# Side-chain swaps in a nanobody designed against a PqqD family protein

The target is a PqqD family protein from Rhodospirillales.

Target sequence: MAAMDLDTVVAQCAGLVMADIGGNQKALMDVETGTYFVLNPLGADIWARLETPRRVADLCEELCTAYAVEREICRADTLAFLGRLQRDNLVRADHAQASQAA

Starting nanobody, numbered sequentially along the chain: QVQLQESGGGLVQAGGSLRLSCAASGRTFSTVGMAWFRQTPGKEREFVAAISWKKGPTLYADSVKGRLTISRGNAKNTVSLQMNVLKPDDTAVYYCAAIPSPGVMGDMYWGQGTQVTVSS

Modelled complex:
């Protein structure tokens, strides 16, 4: 699993469906494996912004602006969240942009 | 490419039932499952249910749990949606979708839709 950083390009994995489950939360299912995840409202927003490939730094700038959050906190929290999604096969790193990661 | 054909829509009274069917043809081996979505005028397309080809796990939107059931049809690459205890709020165009394999960029493959109208 490639390390995720601000220069990584991230996108939603295919083969996932999402359902509203109340409380502005969403459920995701990986249809191939049947794995099931719950996203709180912030997580669902981040997920929606990844419908197209996004550089993590650019995603963070959008989130900082949208939620008026201090930049370093936003970056740390976003990277941690995306790392969890990657470990669960919900997002993937675009190989072309991640080729320089160590 | 995958082609999808929905059937089974129509007019039904509240509390009634309908069964929708969808058959997928073409390159279905590149898909991992199928889903149903629905759309009312002026709203975005809403997820209803999904089923996996391999494991048979299912996912339902909260608004339909206990009333709607997705299942594999009798024919290969076919799914159905059993719709029970229908409410006027279930009135929508119902779309069948085929779900692409993970790790591939791309949208779902969509059918043309079938109208379900629940009157009371």
């Amino acid at each position: 699993m490639a390390a995720m950083d601000l220069d990584t390009v991230v996108a939603q994995c295919a083969g996932l469906v999402m359902a509203d489950i109340g409380g502005n939360q969403k459920a995701l299912m990986d249809v191939e494996t049947g794995t099931y995840f719950v996203l709180n409202p912030l997580g669902a927003d981040i997920w929606a912004r990844l419908e197209t490939p996004r550089r993590v730094a650019d995603l963070c700038e959008e989130l900082c602006t949208a939620y008026a959050v201090e930049r370093e906190i936003c970056r740390a929290d976003t990277l941690a969240f995306l790392g969890r999604l990657q470990r669960d096969n919900l997002v993937r790193a675009d190989h072309a942009q991640a080729s320089q990661a160590a | 490419q995958v082609q999808l054909q929905e059937s089974g829509g129509g007019l039904v009274q509240a509390g009634g039932s309908l069964r929708l069917s969808c058959a997928a043809s073409g390159r279905t081996f590149s898909t991992v499952g199928m889903a149903w979505f629905r759309q009312t005028p002026g709203k975005e397309r809403e997820f209803v249910a999904a089923i996996s080809w391999k494991k048979g796990p299912t996912l339902y939107a909260d608004s339909v749990k206990g009333r709607l059931t997705i299942s594999r049809g009798n024919a290969k690459n076919t799914v159905s949606l059993q719709m029970n205890v229908l409410k006027p709020d279930d009135t929508a165009v119902y779309y069948c979708a085929a779900i692409p394999s993970p790790g591939v960029m791309g949208d779902m493959y969509w059918g043309q839709g079938t109208q379900v109208t629940v009157s009371s």

All structures and effects here are computed predictions of the binding interface, and none is measured.

## Step 1: I99Y

I99Y is likely detrimental to binding, relative to the starting design. Ile99 in CDR3 rests against the target's Gly15, Val17 and Val31, a good match for a branched hydrocarbon. With tyrosine, the nanobody has no reliable predicted placement. The longer, polar-tipped ring may be hard to accommodate with the surrounding loops as they stand.

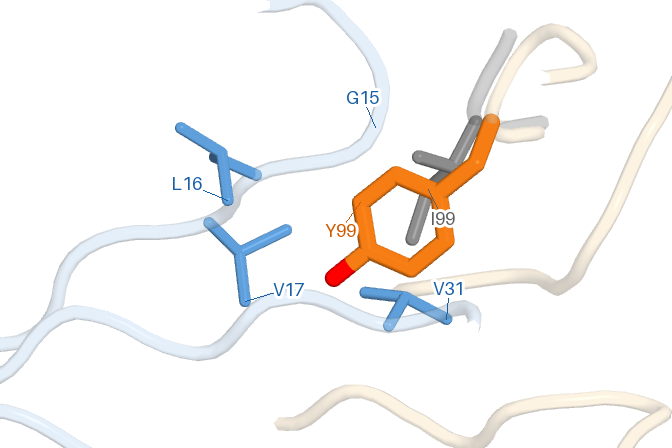
I99Y overlaid on the earlier pose near target Gly15, Val17 and Val31, with the old side chain gray, the new one orange and target residues blue. Throughout, dashed lines are the polar contacts of just the one model drawn; some don't hold up in repeat predictions, and the text doesn't count them.

## Step 2: G106V

The interface after G106V is plausibly less stable. Gly106 in CDR3 has no lasting contact with the target, and the valine variant does not dock convincingly. Lost contacts cannot explain this, but glycine allows backbone angles that valine resists, so the loop may need that freedom.

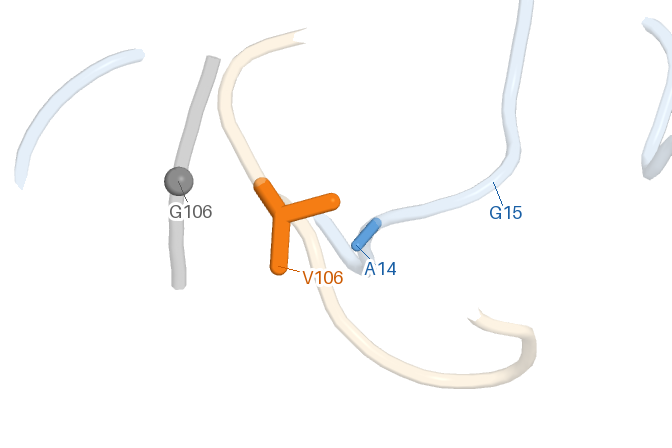
G106V overlaid on the earlier pose, with target Ala14 and Gly15.

## Step 3: S52F

The predicted effect of S52F is a reduction in binding. Ser52 in CDR2 lies against the target's Val31 and hydrogen bonds to its backbone. Phenylalanine leaves the binding mode uncertain, probably because it removes the hydroxyl and puts a large ring where the chains approach closely.

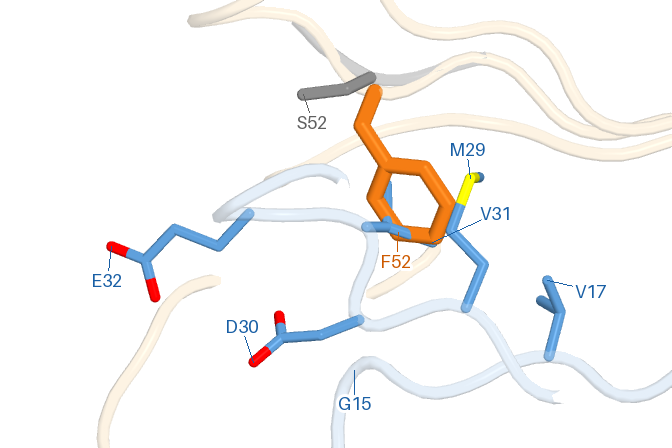
S52F overlaid on the earlier pose, with target Val17, Met29 and Val31.

## Step 4: S101P

S101P is likely beneficial for binding, compared with the starting design. Ser101 in CDR3 only grazes the target's Ala14 and Gly15, and proline makes no consistent contact, so the effect seems indirect. A second proline right after Pro100 may stiffen the loop in a useful shape.

Contacts shift elsewhere. The nanobody's Lys54, Pro57 and Leu59 pick up the target's Thr33, Tyr36 and Met18, respectively. Its Phe47 lets go of target Met18, and its Ile99 of target Gly15 and Val17. This becomes the best design so far.

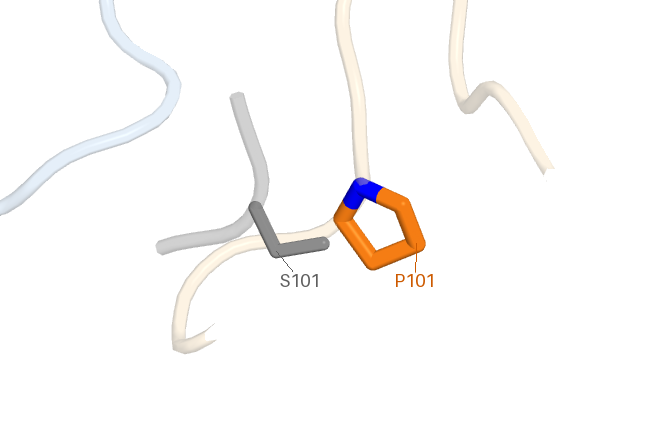
S101P, with no target residue near enough to be drawn.

## Step 5: I99Y, P102E and G106V

The interface after I99Y, P102E and G106V is plausibly much less stable than in the best design so far. Among these CDR3 positions, Ile99 touches the target's Val31, Pro102 touches its Glu32, and Gly106 has no regular partner. The variant finds no dependable pose. Added bulk, a new negative charge and altered loop flexibility are all candidates, and this step cannot separate them.

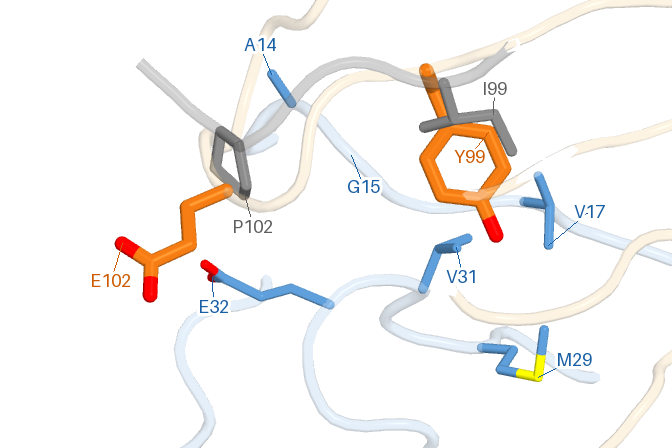
I99Y and P102E overlaid on the earlier pose, with target Gly15, Val31 and Glu32.

## Step 6: L59I

The predicted effect of L59I is a large reduction in binding. Leu59 in CDR2 covers a hydrophobic patch on the target's strands, formed by Val17, Met18, Ala19, Met29 and Tyr36. Isoleucine has the same atoms, yet gives no credible complex. It branches closer to the backbone, which suggests that this patch needs leucine's reach and shape as well as its hydrophobicity.

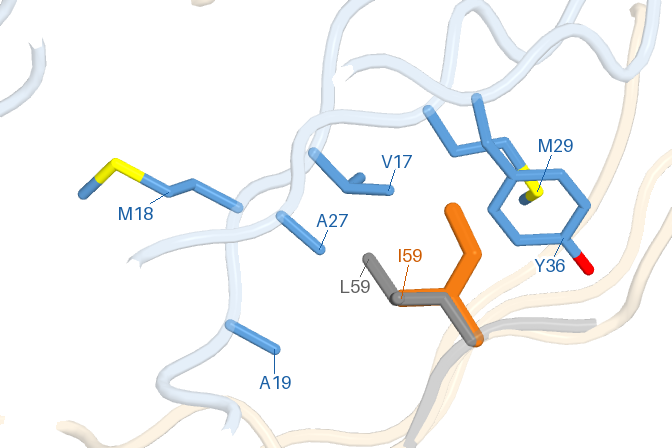
L59I overlaid on the earlier pose, with target Val17, Ala19, Met29 and Tyr36.

## Step 7: V32P, P57K and T58R

Together, V32P, P57K and T58R are likely very detrimental to binding. Val32 in CDR1 leans on the target's Val31 and Glu32. In CDR2, Pro57 meets target Gly34 and Tyr36, while the backbone of Thr58 hydrogen bonds to that tyrosine.

The variant's placement is unresolved. Proline could distort CDR1, and two long, charged side chains could crowd the CDR2 contact, but no single swap can be blamed.

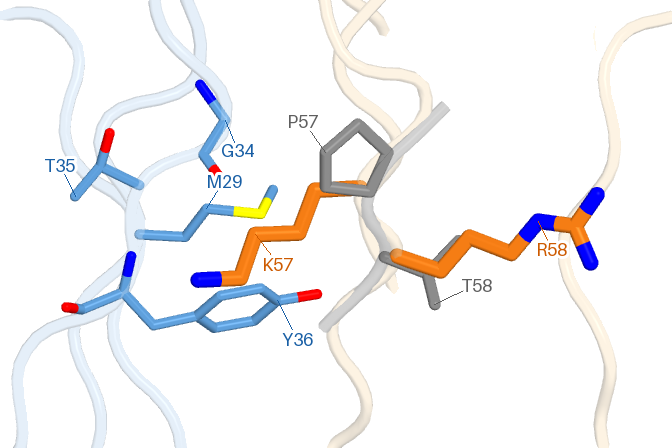
P57K and T58R overlaid on the earlier pose, with target Gly34, Thr35 and Tyr36.

## Step 8: P57L

The interface after P57L is plausibly less stable. Pro57 touches both Gly34 and Tyr36 on the target, whereas leucine keeps only Gly34. The nanobody's Ala50, Lys54 and Leu59 also lose target Val17, Thr33 and Met18, respectively, although its Phe47 regains Met18 and its Ile99 regains Gly15. The larger side chain seems to seat CDR2 less well, so the design with S101P alone stays in place.

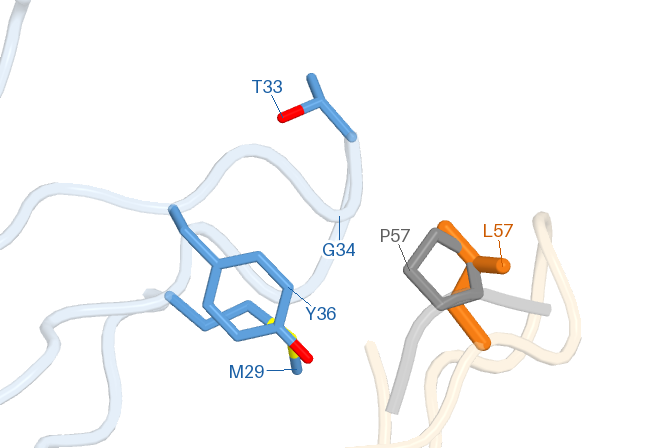
P57L, with target Met29, Gly34 and Tyr36.

## Step 9: P57S, I99Y and P102E

The predicted effect of P57S, I99Y and P102E, judged against the best design so far, is an improvement. Ser57 keeps proline's contacts with target Gly34 and Tyr36 and adds a hydrogen bond to the Gly34 backbone. The nanobody's Ser52 now bonds to that backbone too. Glycine has no side chain in the way, which suits small polar partners.

Tyr99 reaches target Gly15 as well as Val31, so the ring can fit in this setting. Glu102 replaces proline's packing on target Glu32 with a hydrogen bond from its own backbone, at the price of bringing like charges close. This step alone cannot divide the credit. All three swaps join S101P in the best design so far.

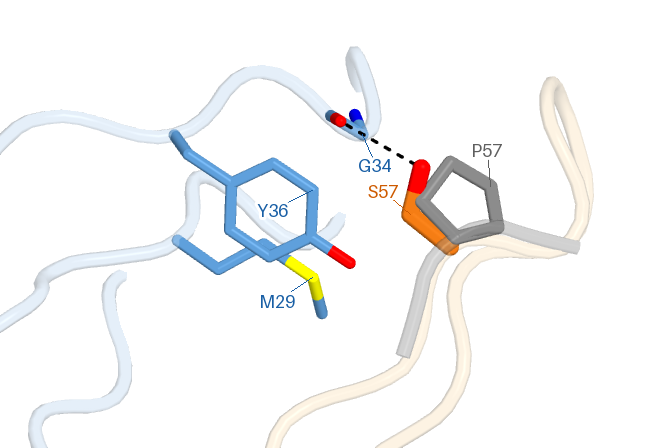
P57S, with target Met29, Gly34 and Tyr36.

## Step 10: E102F

E102F is likely very detrimental to binding. The swap removes the like-charge pairing between Glu102 and the target's Glu32, but the variant has no trustworthy pose. Phenylalanine could in principle make the same backbone hydrogen bond, so the contacts don't explain the result. Perhaps an aromatic ring is a poor fit beside this charged loop.

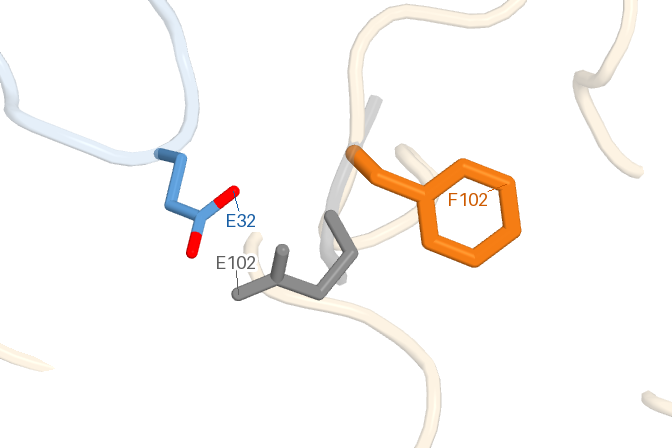
E102F overlaid on the earlier pose, with target Glu32.

## Step 11: S52L

The interface after S52L is plausibly much less stable. Ser52 hydrogen bonds to the backbone of target Val31 and Gly34. Leucine makes neither bond and instead presses against target Val17 and Val31, with the nanobody in a different pose. The added hydrophobic contact apparently does not make up for the lost polar anchor.

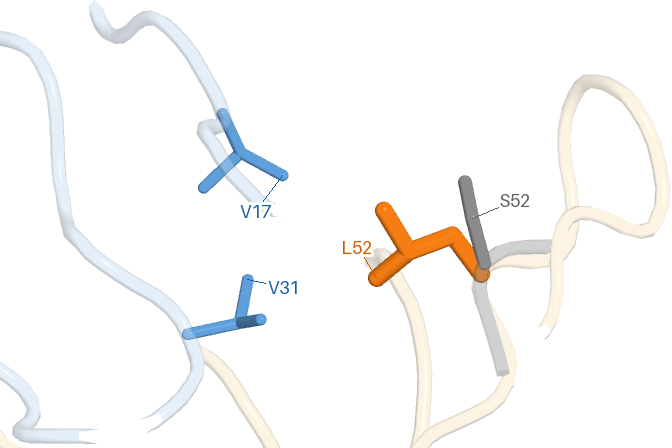
S52L near target Val17 and Val31, with the old binder overlaid on the new pose.

## Step 12: S52I

The predicted effect of S52I is a large reduction in binding. Isoleucine cannot reproduce serine's bonds to the target's Val31 and Gly34, and no clear docking emerges. Like phenylalanine and leucine, it is both larger than serine and nonpolar, so size and the missing hydroxyl could each matter.

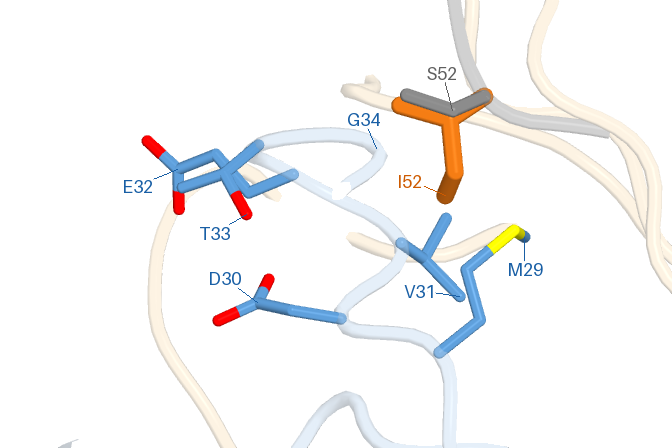
S52I overlaid on the earlier pose, with target Val31, Glu32 and Gly34.

## Step 13: I51F, G103W and G106S

As a set, I51F, G103W and G106S are likely very detrimental to binding. Ile51 in CDR2 just brushes the target's Met29 and Val31, and neither CDR3 glycine holds a contact. The variant cannot be placed with confidence. With so little direct contact at stake, altered loop shape is a reasonable guess, though the responsible swap is unknown.

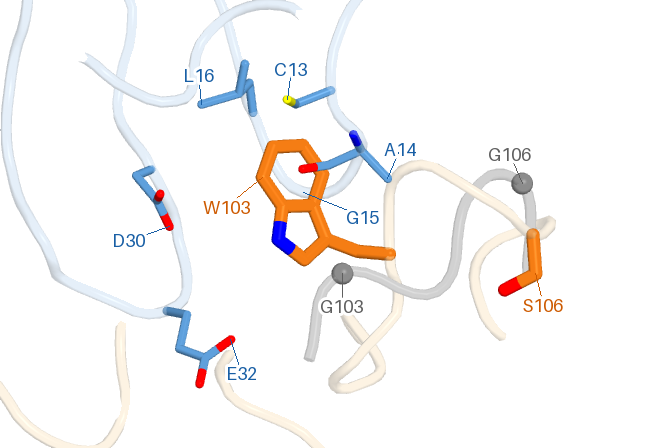
G103W and G106S overlaid on the earlier pose, with target Ala14, Gly15 and Glu32.

## Step 14: K55G, Y99I and P101S

The interface after K55G, Y99I and P101S is plausibly less stable. Lys55 in CDR2 skims target Thr33, Gly34 and Thr35, and glycine gives that up. The other two swaps restore starting residues. Ile99 touches target Gly15 and Val31 as tyrosine does, and position 101 trades a faint contact with target Glu32 for one with Ala14.

The larger changes are elsewhere. The nanobody's Ser52 and Ser57 lose their bonds to target Gly34, and its Glu102 loses the bond to target Glu32. In return, its Leu59 gains target Tyr36, its Met105 gains Gln12, and its Asp62 forms a backbone bond with Asp20. The combination seems to trade away a more valuable grip on the target's Glu32 to Gly34 stretch.

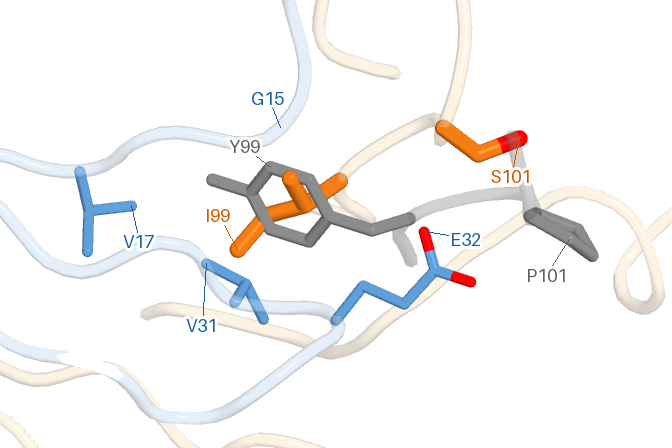
Y99I and P101S, with target Gly15, Val17, Val31 and Glu32.

## Step 15: V32R, A50L and K54Y

The predicted effect of V32R, A50L and K54Y is a large reduction in binding. The nanobody's Val32 sits against target Val31 and Glu32, while in CDR2 Ala50 meets target Val17 and Lys54 meets Thr33. Arginine might look like a partner for the target's glutamate, but no well-defined complex results. Every swap adds bulk at an existing contact, so crowding is plausible at any of them.

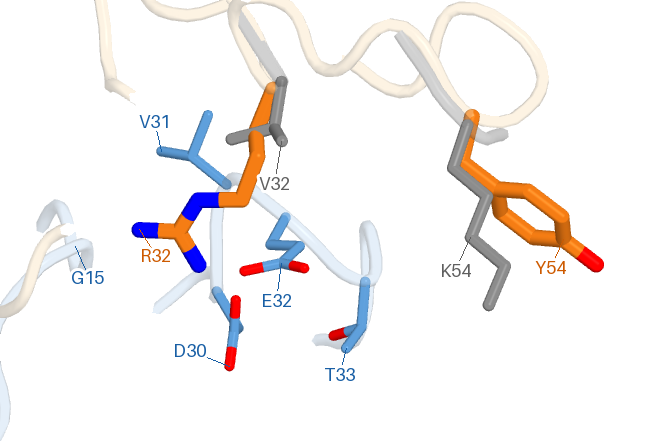
V32R and K54Y overlaid on the earlier pose, with target Val31, Glu32 and Thr33.

## Step 16: S57P

S57P is likely very detrimental to binding, relative to the best design so far. Ser57 touches target Gly34 and Tyr36 and hydrogen bonds to the Gly34 backbone. Proline has no donor for that bond, and the pose becomes uncertain.

This reversal isolates one swap from step 9: Tyr99 and Glu102 do not deliver the predicted gain without Ser57. Proline is workable alongside the original Ile99 and Pro102, so the preference here appears to depend on CDR3. Step 5 also pairs Pro57 with Tyr99 and Glu102, which may account for its result even without G106V.

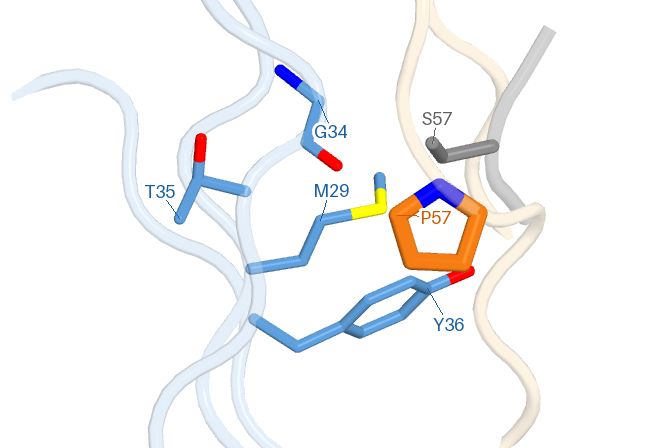
S57P overlaid on the earlier pose, with target Gly34, Thr35 and Tyr36.

## Step 17: T58N

The interface after T58N is plausibly less stable. Threonine and asparagine both hydrogen bond to the target's Tyr36 through their own backbone, so the contacts leave the difference unexplained. Threonine's greater preference for an extended strand may help hold this part of CDR2 in position.

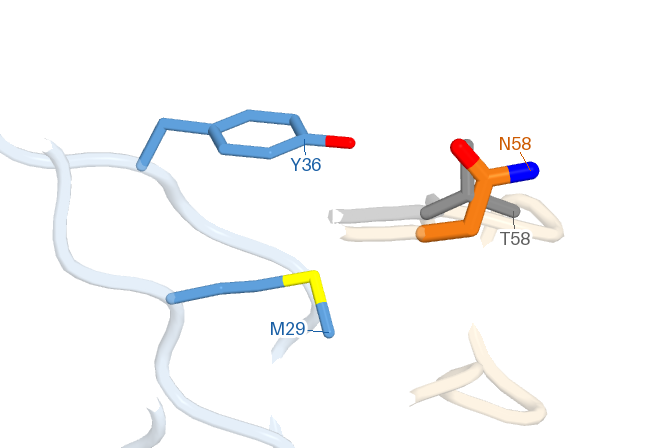
T58N, with target Met29 and Tyr36.

## Step 18: G33S

The predicted effect of G33S is a large reduction in binding. Gly33 in CDR1 lies at the edge of contact with the target's Val31, and with serine the nanobody has no secure placement. There may be no room for even a small side chain, or the loop may need glycine's backbone freedom.

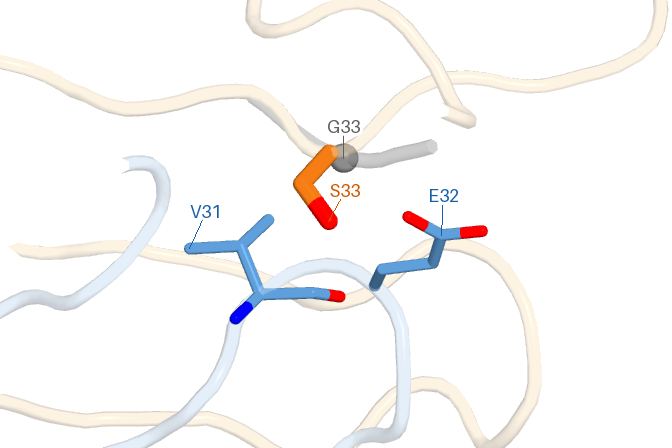
G33S overlaid on the earlier pose, with target Val31 and Glu32.

## The resulting design

The best design overall comes from step 9 and carries P57S, I99Y, S101P and P102E. It is predicted to bind far better than the starting nanobody, with moderate confidence in the modelled interface.

Final sequence: QVQLQESGGGLVQAGGSLRLSCAASGRTFSTVGMAWFRQTPGKEREFVAAISWKKGSTLYADSVKGRLTISRGNAKNTVSLQMNVLKPDDTAVYYCAAYPPEGVMGDMYWGQGTQVTVSS

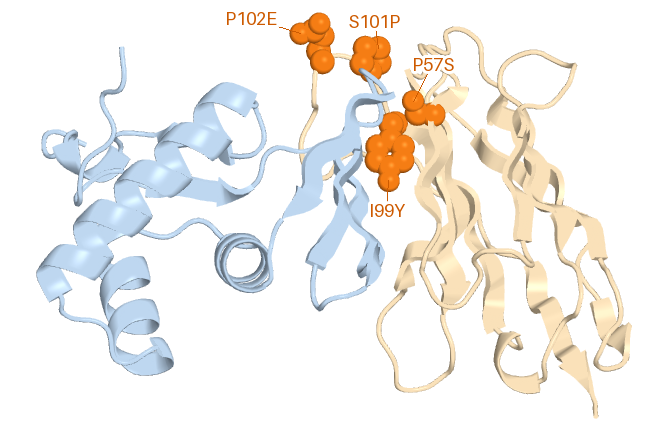
The whole final complex, with the target pale blue, the nanobody pale orange and side chains that differ from the start as orange spheres.

## What this target wants from a binder

The predictions favor closely fitted nonpolar residues over the target's strands. Leu59 covers target Val17, Met18, Ala19 and Met29, supported by the nanobody's Ala50 and framework Phe47. Even isoleucine is a poor substitute at 59.

Along the target's Val31 to Tyr36 stretch, they favor small hydrogen-bonding residues. Ser52 and Ser57 engage the target backbone, and threonine is preferred to asparagine at 58. The nanobody's Val32 and Lys54 add packing here, though neither is tested alone.

In CDR3, the predictions favor Pro101, apparently for loop shape, and accept Tyr99 and Glu102 in the company of Ser57. Tyr99 lies against target Gly15 and Val31, and Glu102 is preferred to phenylalanine despite the nearby negative charge.

They argue against bulky hydrophobic side chains at nanobody positions 52 and 57, and against replacing its Gly33 or Gly106, however little those glycines touch. They also favor judging CDR2 and CDR3 together, since I99Y is unfavorable on the starting design yet belongs to the best combination.